# A minibinder against a Verticillium cell wall galactomannoprotein

Our starting design is a 73-residue minibinder that lays two helices and their neighbouring loops against a cell wall galactomannoprotein from Verticillium.

The target, possibly one domain of the protein: MQFKLLTIATAFAGLVAAQKSELTPQTVVKSIEAVTDLSQDANNILTDLSFNNVFSLIPKALSNIREIAGAVRTDITMIAEADTSKPFPADGQNQVCEVFRDFVRVHQALLNTIIGKSSFLSGTPFTAPITGVLRTIEGGVDKLAFGIIDLVPTCKKGLASDKKDLDASFKKTFEAL

The starting binder: DEPMRVPGLSRQEWIQFGIAVLKIFLRQVPNPSPSQTDIARRIIAALRRMVGRDNPLYRDFVRAAARVERRLQ

Co-folded model of the target and the binder:
Amino acid sequence: MQFKLLTIATAFAGLVAAQKSELTPQTVVKSIEAVTDLSQDANNILTDLSFNNVFSLIPKALSNIREIAGAVRTDITMIAEADTSKPFPADGQNQVCEVFRDFVRVHQALLNTIIGKSSFLSGTPFTAPITGVLRTIEGGVDKLAFGIIDLVPTCKKGLASDKKDLDASFKKTFEAL
Amino acid sequence: DEPMRVPGLSRQEWIQFGIAVLKIFLRQVPNPSPSQTDIARRIIAALRRMVGRDNPLYRDFVRAAARVERRLQ
């Protein structure tokens, strides 16, 4: 506990948790990229899934998928609580717009892979855990979109379109499971 | 390769998973390779050690295993 160092910077260090509602573009980019990287790893594991490796790959896939849910709960919720009254500077908007588009692309790929591997996933003890994580990610996408849409007016229309496409992909995936 | 350490699964859920994998084998592996044959036999052996006659999944296991063993002949 370093209150002496933080008496002047207490509003900085201690109130940084309370000040997380004042986001930077870099924080948003980092949070989105962290979730995207985990989802890419899960997609890589599930793409290789077959009878030959189901017992070795399923624990890895579940671990990654649960990690995605954890990252959504911590990083994306922080974004959803942000003050959105002031848009980011133009460069920051472009960076956030770019990583959000990549986020959508990777998650659509993951959802399509889950559909393609549904014969390994539906009707098993993994169906419920995977569905639950997908519901968490779906909710996180909603929070993310609502949290950033007023911060990035330059891609507001594209962001809404990408979000709509991802919602459709979630619907298809739940129907396959 | 076969001893599964799947975090968050109970022993009974692990048994259910093993049986589900045997059923996947029956649906998707009509002409098993030697390595797939070995995997299927190892799964059956592991489940036989875990699924006693008083387990609610015993009959489902025995039926799935018999079907798999017939294909492996």
């Amino acid at each position: 506990m370093q209150f002496k160092l933080l008496t002047i910077a207490t509003a900085f260090a201690g109130l940084v948790a309370a000040q997380k509602s004042e986001l930077t573009p870099q924080t948003v980019v980092k949070s989105i990229e962290a979730v995207t990287d985990l989802s890419q790893d899960a997609n890589n594991i599930l793409t290789d899934l077959s009878f030959n490796n189901v017992f070795s790959l399923i624990p890895k896939a579940l671990s990654n998928i649960r990690e995605i849910a954890g990252a959504v709960r911590t990083d994306i919720t922080m974004i959803a609580e942000a003050d959105t009254s002031k848009p980011f500077p133009a460069d920051g908007q472009n960076q956030v717009c770019e990583v959000f588009r990549d986020f959508v692309r990777v998650h659509q790929a993951l959802l399509n892979t889950i559909i393609g591997k549904s014969s390994f996933l539906s009707g098993t003890p993994f169906t419920a855990p995977i569905t639950g994580v997908l519901r968490t990610i779906e909710g996180g996408v909603d929070k993310l979109a609502f949290g950033i849409i007023d911060l990035v007016p330059t891609c507001k229309k594209g962001l809404a379109s990408d979000k709509k496409d991802l919602d459709a992909s979630f619907k298809k995936t739940f129907e396959a499971l | 390769d076969e001893p599964m350490r799947v975090p968050g699964l109970s022993r009974q859920e692990w048994i259910q998973f093993g049986i589900a994998v045997l059923k996947i084998f029956l649906r998707q592996v009509p002409n098993p390779s030697p390595s797939q044959t070995d995997i299927a036999r190892r799964i059956i052996a592991a489940l036989r050690r875990m699924v006693g006659r008083d387990n609610p999944l015993y009959r489902d296991f025995v039926r799935a295993a018999a079907r798999v063993e017939r294909r492996l002949q």

Nobody has measured binding here; every structure and outcome is a computed prediction.

The target offers two largely hydrophobic patches, one around F51 and F55, the other running from S119 to F126. The binder's first helix spans both, with its F17 bridging them. The second helix brings Q36, I39 and I43 against target F51, while V6 and L9 reach in from the N-terminal loop.

We compare each design with the baseline, the best one so far. Swaps are always in the binder, and they carry forward only when a design becomes the baseline.

## The N-terminal loop and the first helix

We begin with M4P in the loop and F25W in the first helix. The summary for this pair: a predicted setback. In the baseline, M4 has no lasting contact and F25 rests against target F51. With both swaps, the binder cannot be placed reliably. Tryptophan may be too bulky there, or proline may constrain the loop; we cannot separate the two.

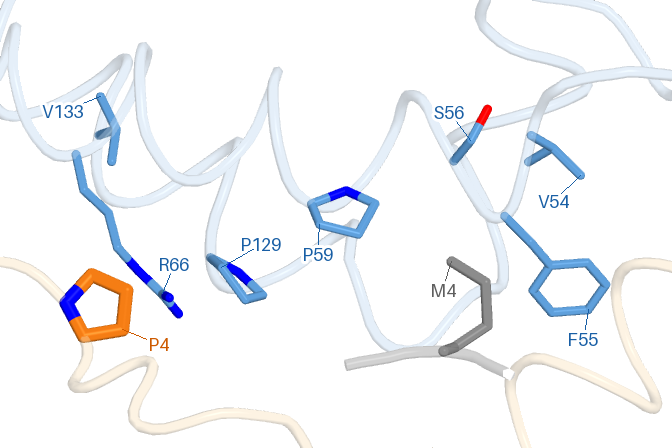
M4P, laid onto the earlier design's pose near target F55 and P59, with the old side chain gray, the new one orange and target residues blue. These views use one predicted model apiece and draw its polar contacts as dashes; the text counts only contacts that most of the models share.

Next, at the end of the first helix, Q28H is likely a large improvement in predicted binding. Glutamine hydrogen-bonds to target S119. Histidine keeps that bond and also meets target F120, plausibly because its polar ring suits both a hydroxyl and an aromatic neighbour. Farther away, binder E13 now touches target P125, and binder Q16 bonds to the backbone of target G123. This becomes the baseline.

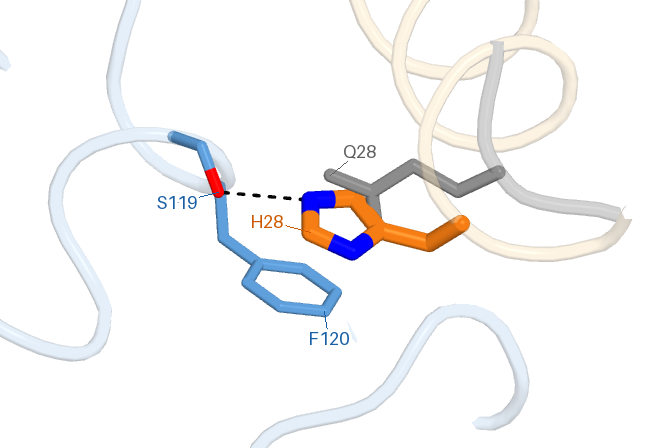
Q28H beside target S119 and F120.

Now take V6A in the loop with E13L in the first helix. The modelled interaction loses strength against the baseline. Alanine gives up valine's contact with target P59, while leucine touches target P125 just as glutamate does. The lost loop contact is a reasonable suspect, though neither swap is tested alone.

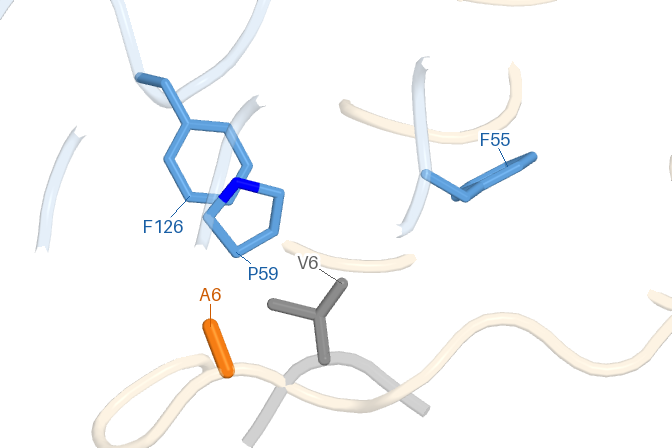
V6A with target F55, P59 and F126.

Back at the helix's end, H28E probably impairs binding, according to the prediction. Glutamate still bonds to target S119 and lies against F120, so the contacts alone don't explain it. Perhaps a negative charge suits that aromatic neighbour less well than a ring does.

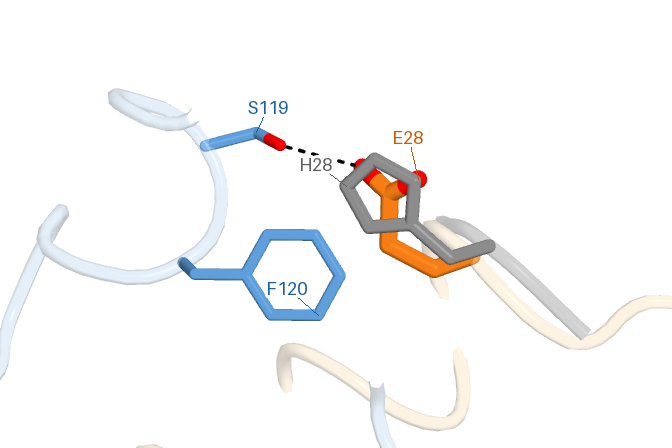
H28E beside target S119 and F120.

## The second helix and target F51 and N52

This design combines E13Q in the first helix with I39L in the second. In the computation, the pair appears to boost binding. The partners stay the same: target P125 for position 13, target F51 and N52 for position 39. Removing a charge or reshaping a hydrophobic side chain could help, but the contacts don't say which. Both swaps join the baseline.

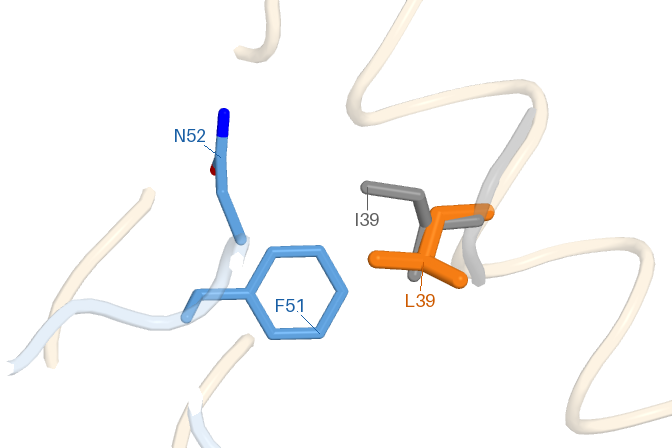
I39L beside target F51 and N52.

Q36P and I43L both fall in the second helix. In summary, they are a large predicted setback. Baseline Q36 touches target F51 and hydrogen-bonds to N52, and I43 sits against target F51 and F55. The variant has no dependable placement. Proline cannot make glutamine's bond and may disturb the helix, although I43L could share the blame.

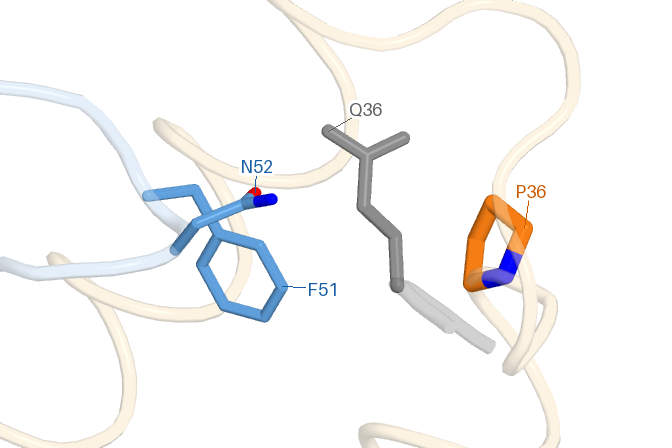
Q36P, laid onto the earlier design's pose, with target F51 and N52.

On its own, L39W is likely a major setback for modelled binding. Leucine touches target F51 and N52, whereas tryptophan trades N52 for F55. Binder Q36 also stops nestling against N52. The large ring seems to upset the fit along this target loop.

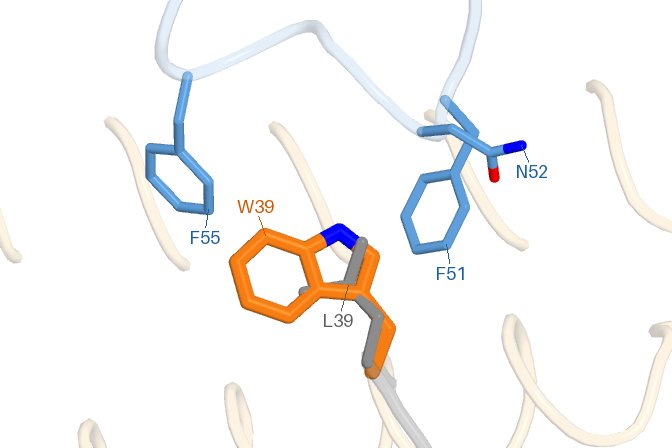
L39W with target F51, N52 and F55.

With Q36D and L39F together, the computed interaction is weaker than the baseline's. Aspartate keeps the bond to target N52 and the contact with F51, but no longer packs against N52. Phenylalanine keeps leucine's partners and adds target F55, while binder I24 loses target F51. Either swap could be responsible, but notice that reaching another target residue does not guarantee a gain.

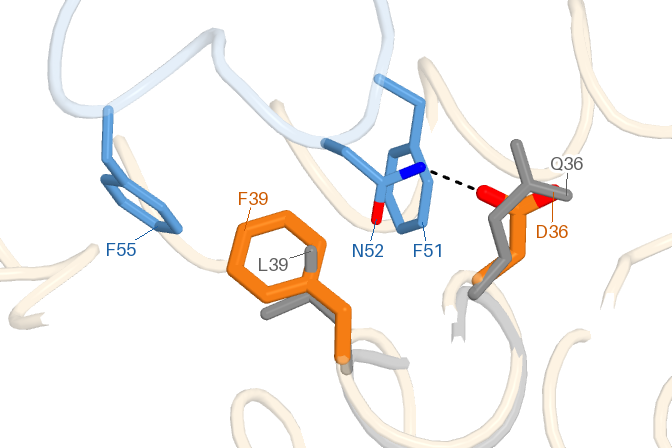
L39F and Q36D with target F51, N52 and F55.

## Along the target from S119 to F126

In the first helix, Q16E probably impairs predicted binding. The contact with target P125 survives, but the hydrogen bond to the backbone of G123 goes. Glutamine's amide can donate a hydrogen to a backbone carbonyl and charged glutamate cannot, which would explain the loss.

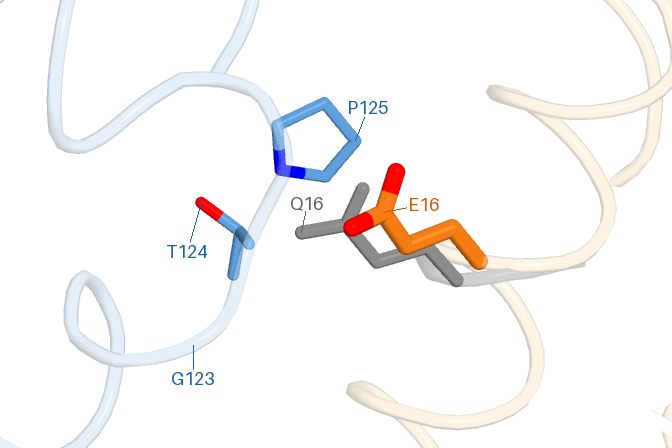
Q16E with target G123, T124 and P125.

Then comes H28F, which in the model appears to compromise binding severely. Phenylalanine touches target S119 and F120 but cannot make histidine's hydrogen bond. Binder R27 exchanges its bond to the S119 backbone for another to the same serine, and binder A20 leaves target T124. Comparing glutamine, glutamate, phenylalanine and histidine, we can infer that this spot prefers a ring that also hydrogen-bonds.

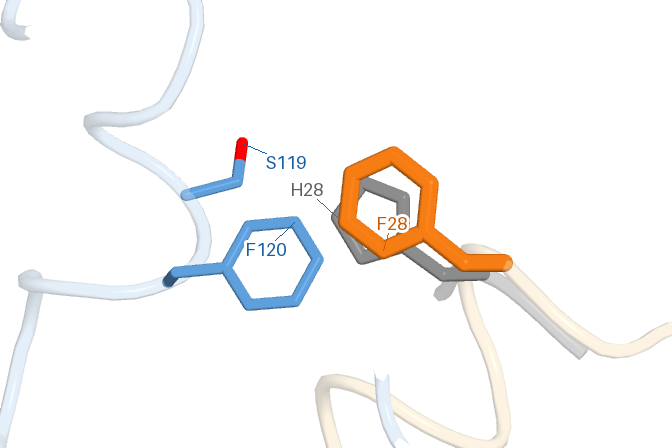
H28F beside target S119 and F120.

L9F and V29F change two binder loops at once. Our summary here: a large computed setback. In the baseline, L9 lies against target P125 and F126, and V29 against target F51. With both enlarged, the binder's position becomes uncertain. Crowding is plausible, but we cannot tell at which site.

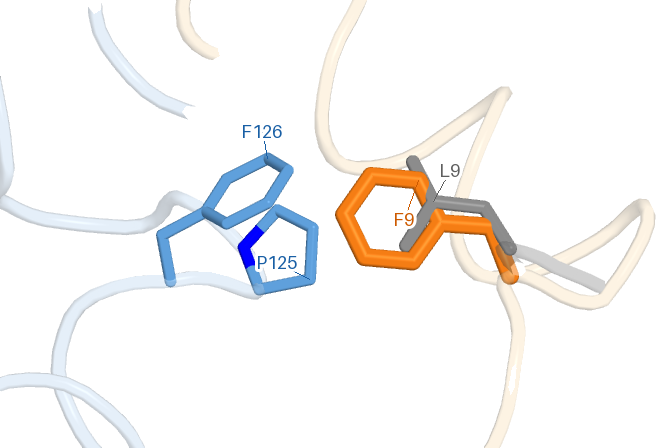
L9F, laid onto the earlier design's pose, with target P125 and F126.

R27M, late in the first helix, is predicted to be a wash. Arginine leans on target S119 and bonds to its backbone, while methionine only grazes it. That bond apparently contributes little. The baseline keeps R27.

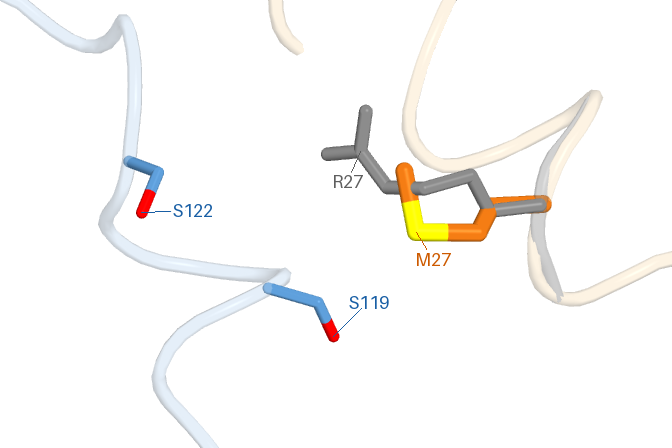
R27M with target S119 and S122.

## The hydrophobic patch around target F51 and F55

With V21A, midway along the first helix, the predicted interaction gains strength over the baseline. Valine touches target F51, V54 and F55; alanine keeps only F55, which binder V6 now reaches too. A smaller side chain may let the binder settle more comfortably, and alanine also favors helices. We carry this swap forward.

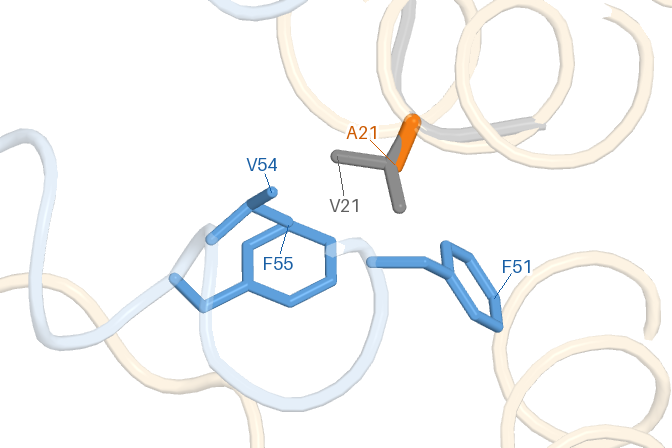
V21A with target F51, V54 and F55.

In the second helix, L39V probably impairs binding, and the computed loss is large. Valine keeps target F51 but loses N52, and binder V6 comes away from target F55. Taken with the isoleucine and aromatic variants, this suggests that leucine offers enough reach without excess bulk.

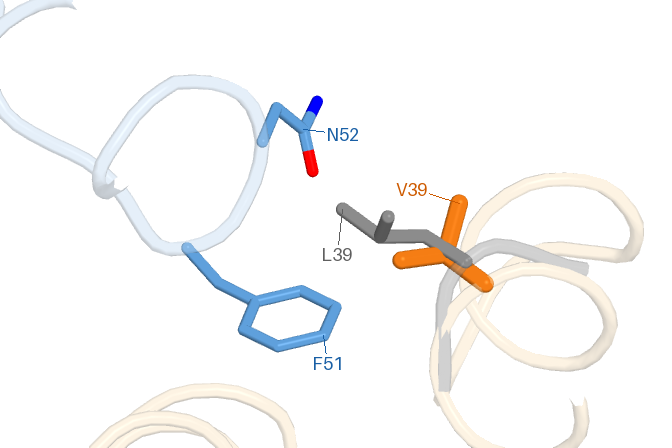
L39V beside target F51 and N52.

Per the prediction, F25I in the first helix appears to compromise binding badly. Phenylalanine lies against target F51, and with isoleucine no trustworthy bound arrangement emerges. The size and flat shape of the phenyl ring may both matter. That would also fit the earlier tryptophan design, although it carries a second swap.

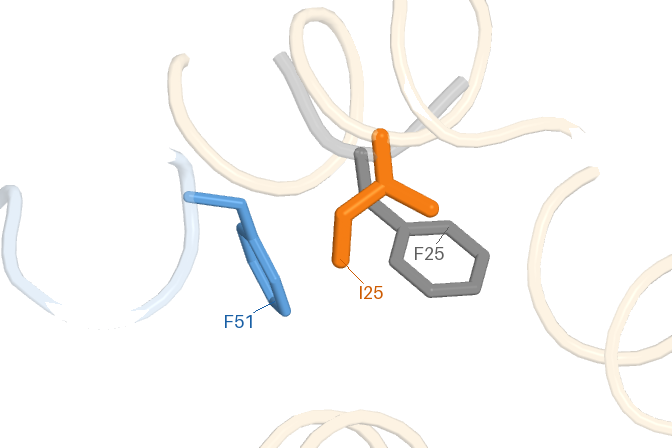
F25I, laid onto the earlier design's pose, with target F51.

## The whole interface

The best design overall carries E13Q, V21A, Q28H and I39L. It is predicted to be far better than the start, with a confidently modelled interface.

Its sequence: DEPMRVPGLSRQQWIQFGIAALKIFLRHVPNPSPSQTDLARRIIAALRRMVGRDNPLYRDFVRAAARVERRLQ

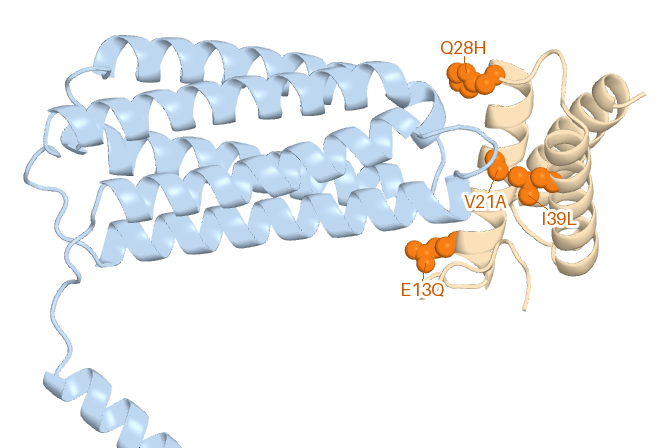
The final complex, with the target pale blue, the binder pale orange and side chains that differ from the start as orange spheres.

So what does this target want? The predictions favor a closely fitted hydrophobic face. Binder F25, V29, L39 and I43 gather around target F51, and binder V6 and L9 cover target P59 and F126, respectively. Binder F17 and I24 bridge the two patches, though neither is varied here. Size matters: the preferred residues are phenylalanine at binder position 25, leucine at 39 and a small alanine at 21.

Around that face, the predictions favor uncharged hydrogen-bonding side chains: binder H28 at target S119 and F120, binder Q16 at the target's G123 backbone and, less certainly, binder Q36 at target N52. Binder position 27 looks more forgiving.

They argue against glutamate at binder positions 16 and 28, a nonpolar ring at 28, isoleucine at 25, and tryptophan or valine at 39. On the weaker evidence of paired swaps, they also discourage proline at 36, trimming V6, and adding aromatic bulk at 9 and 29.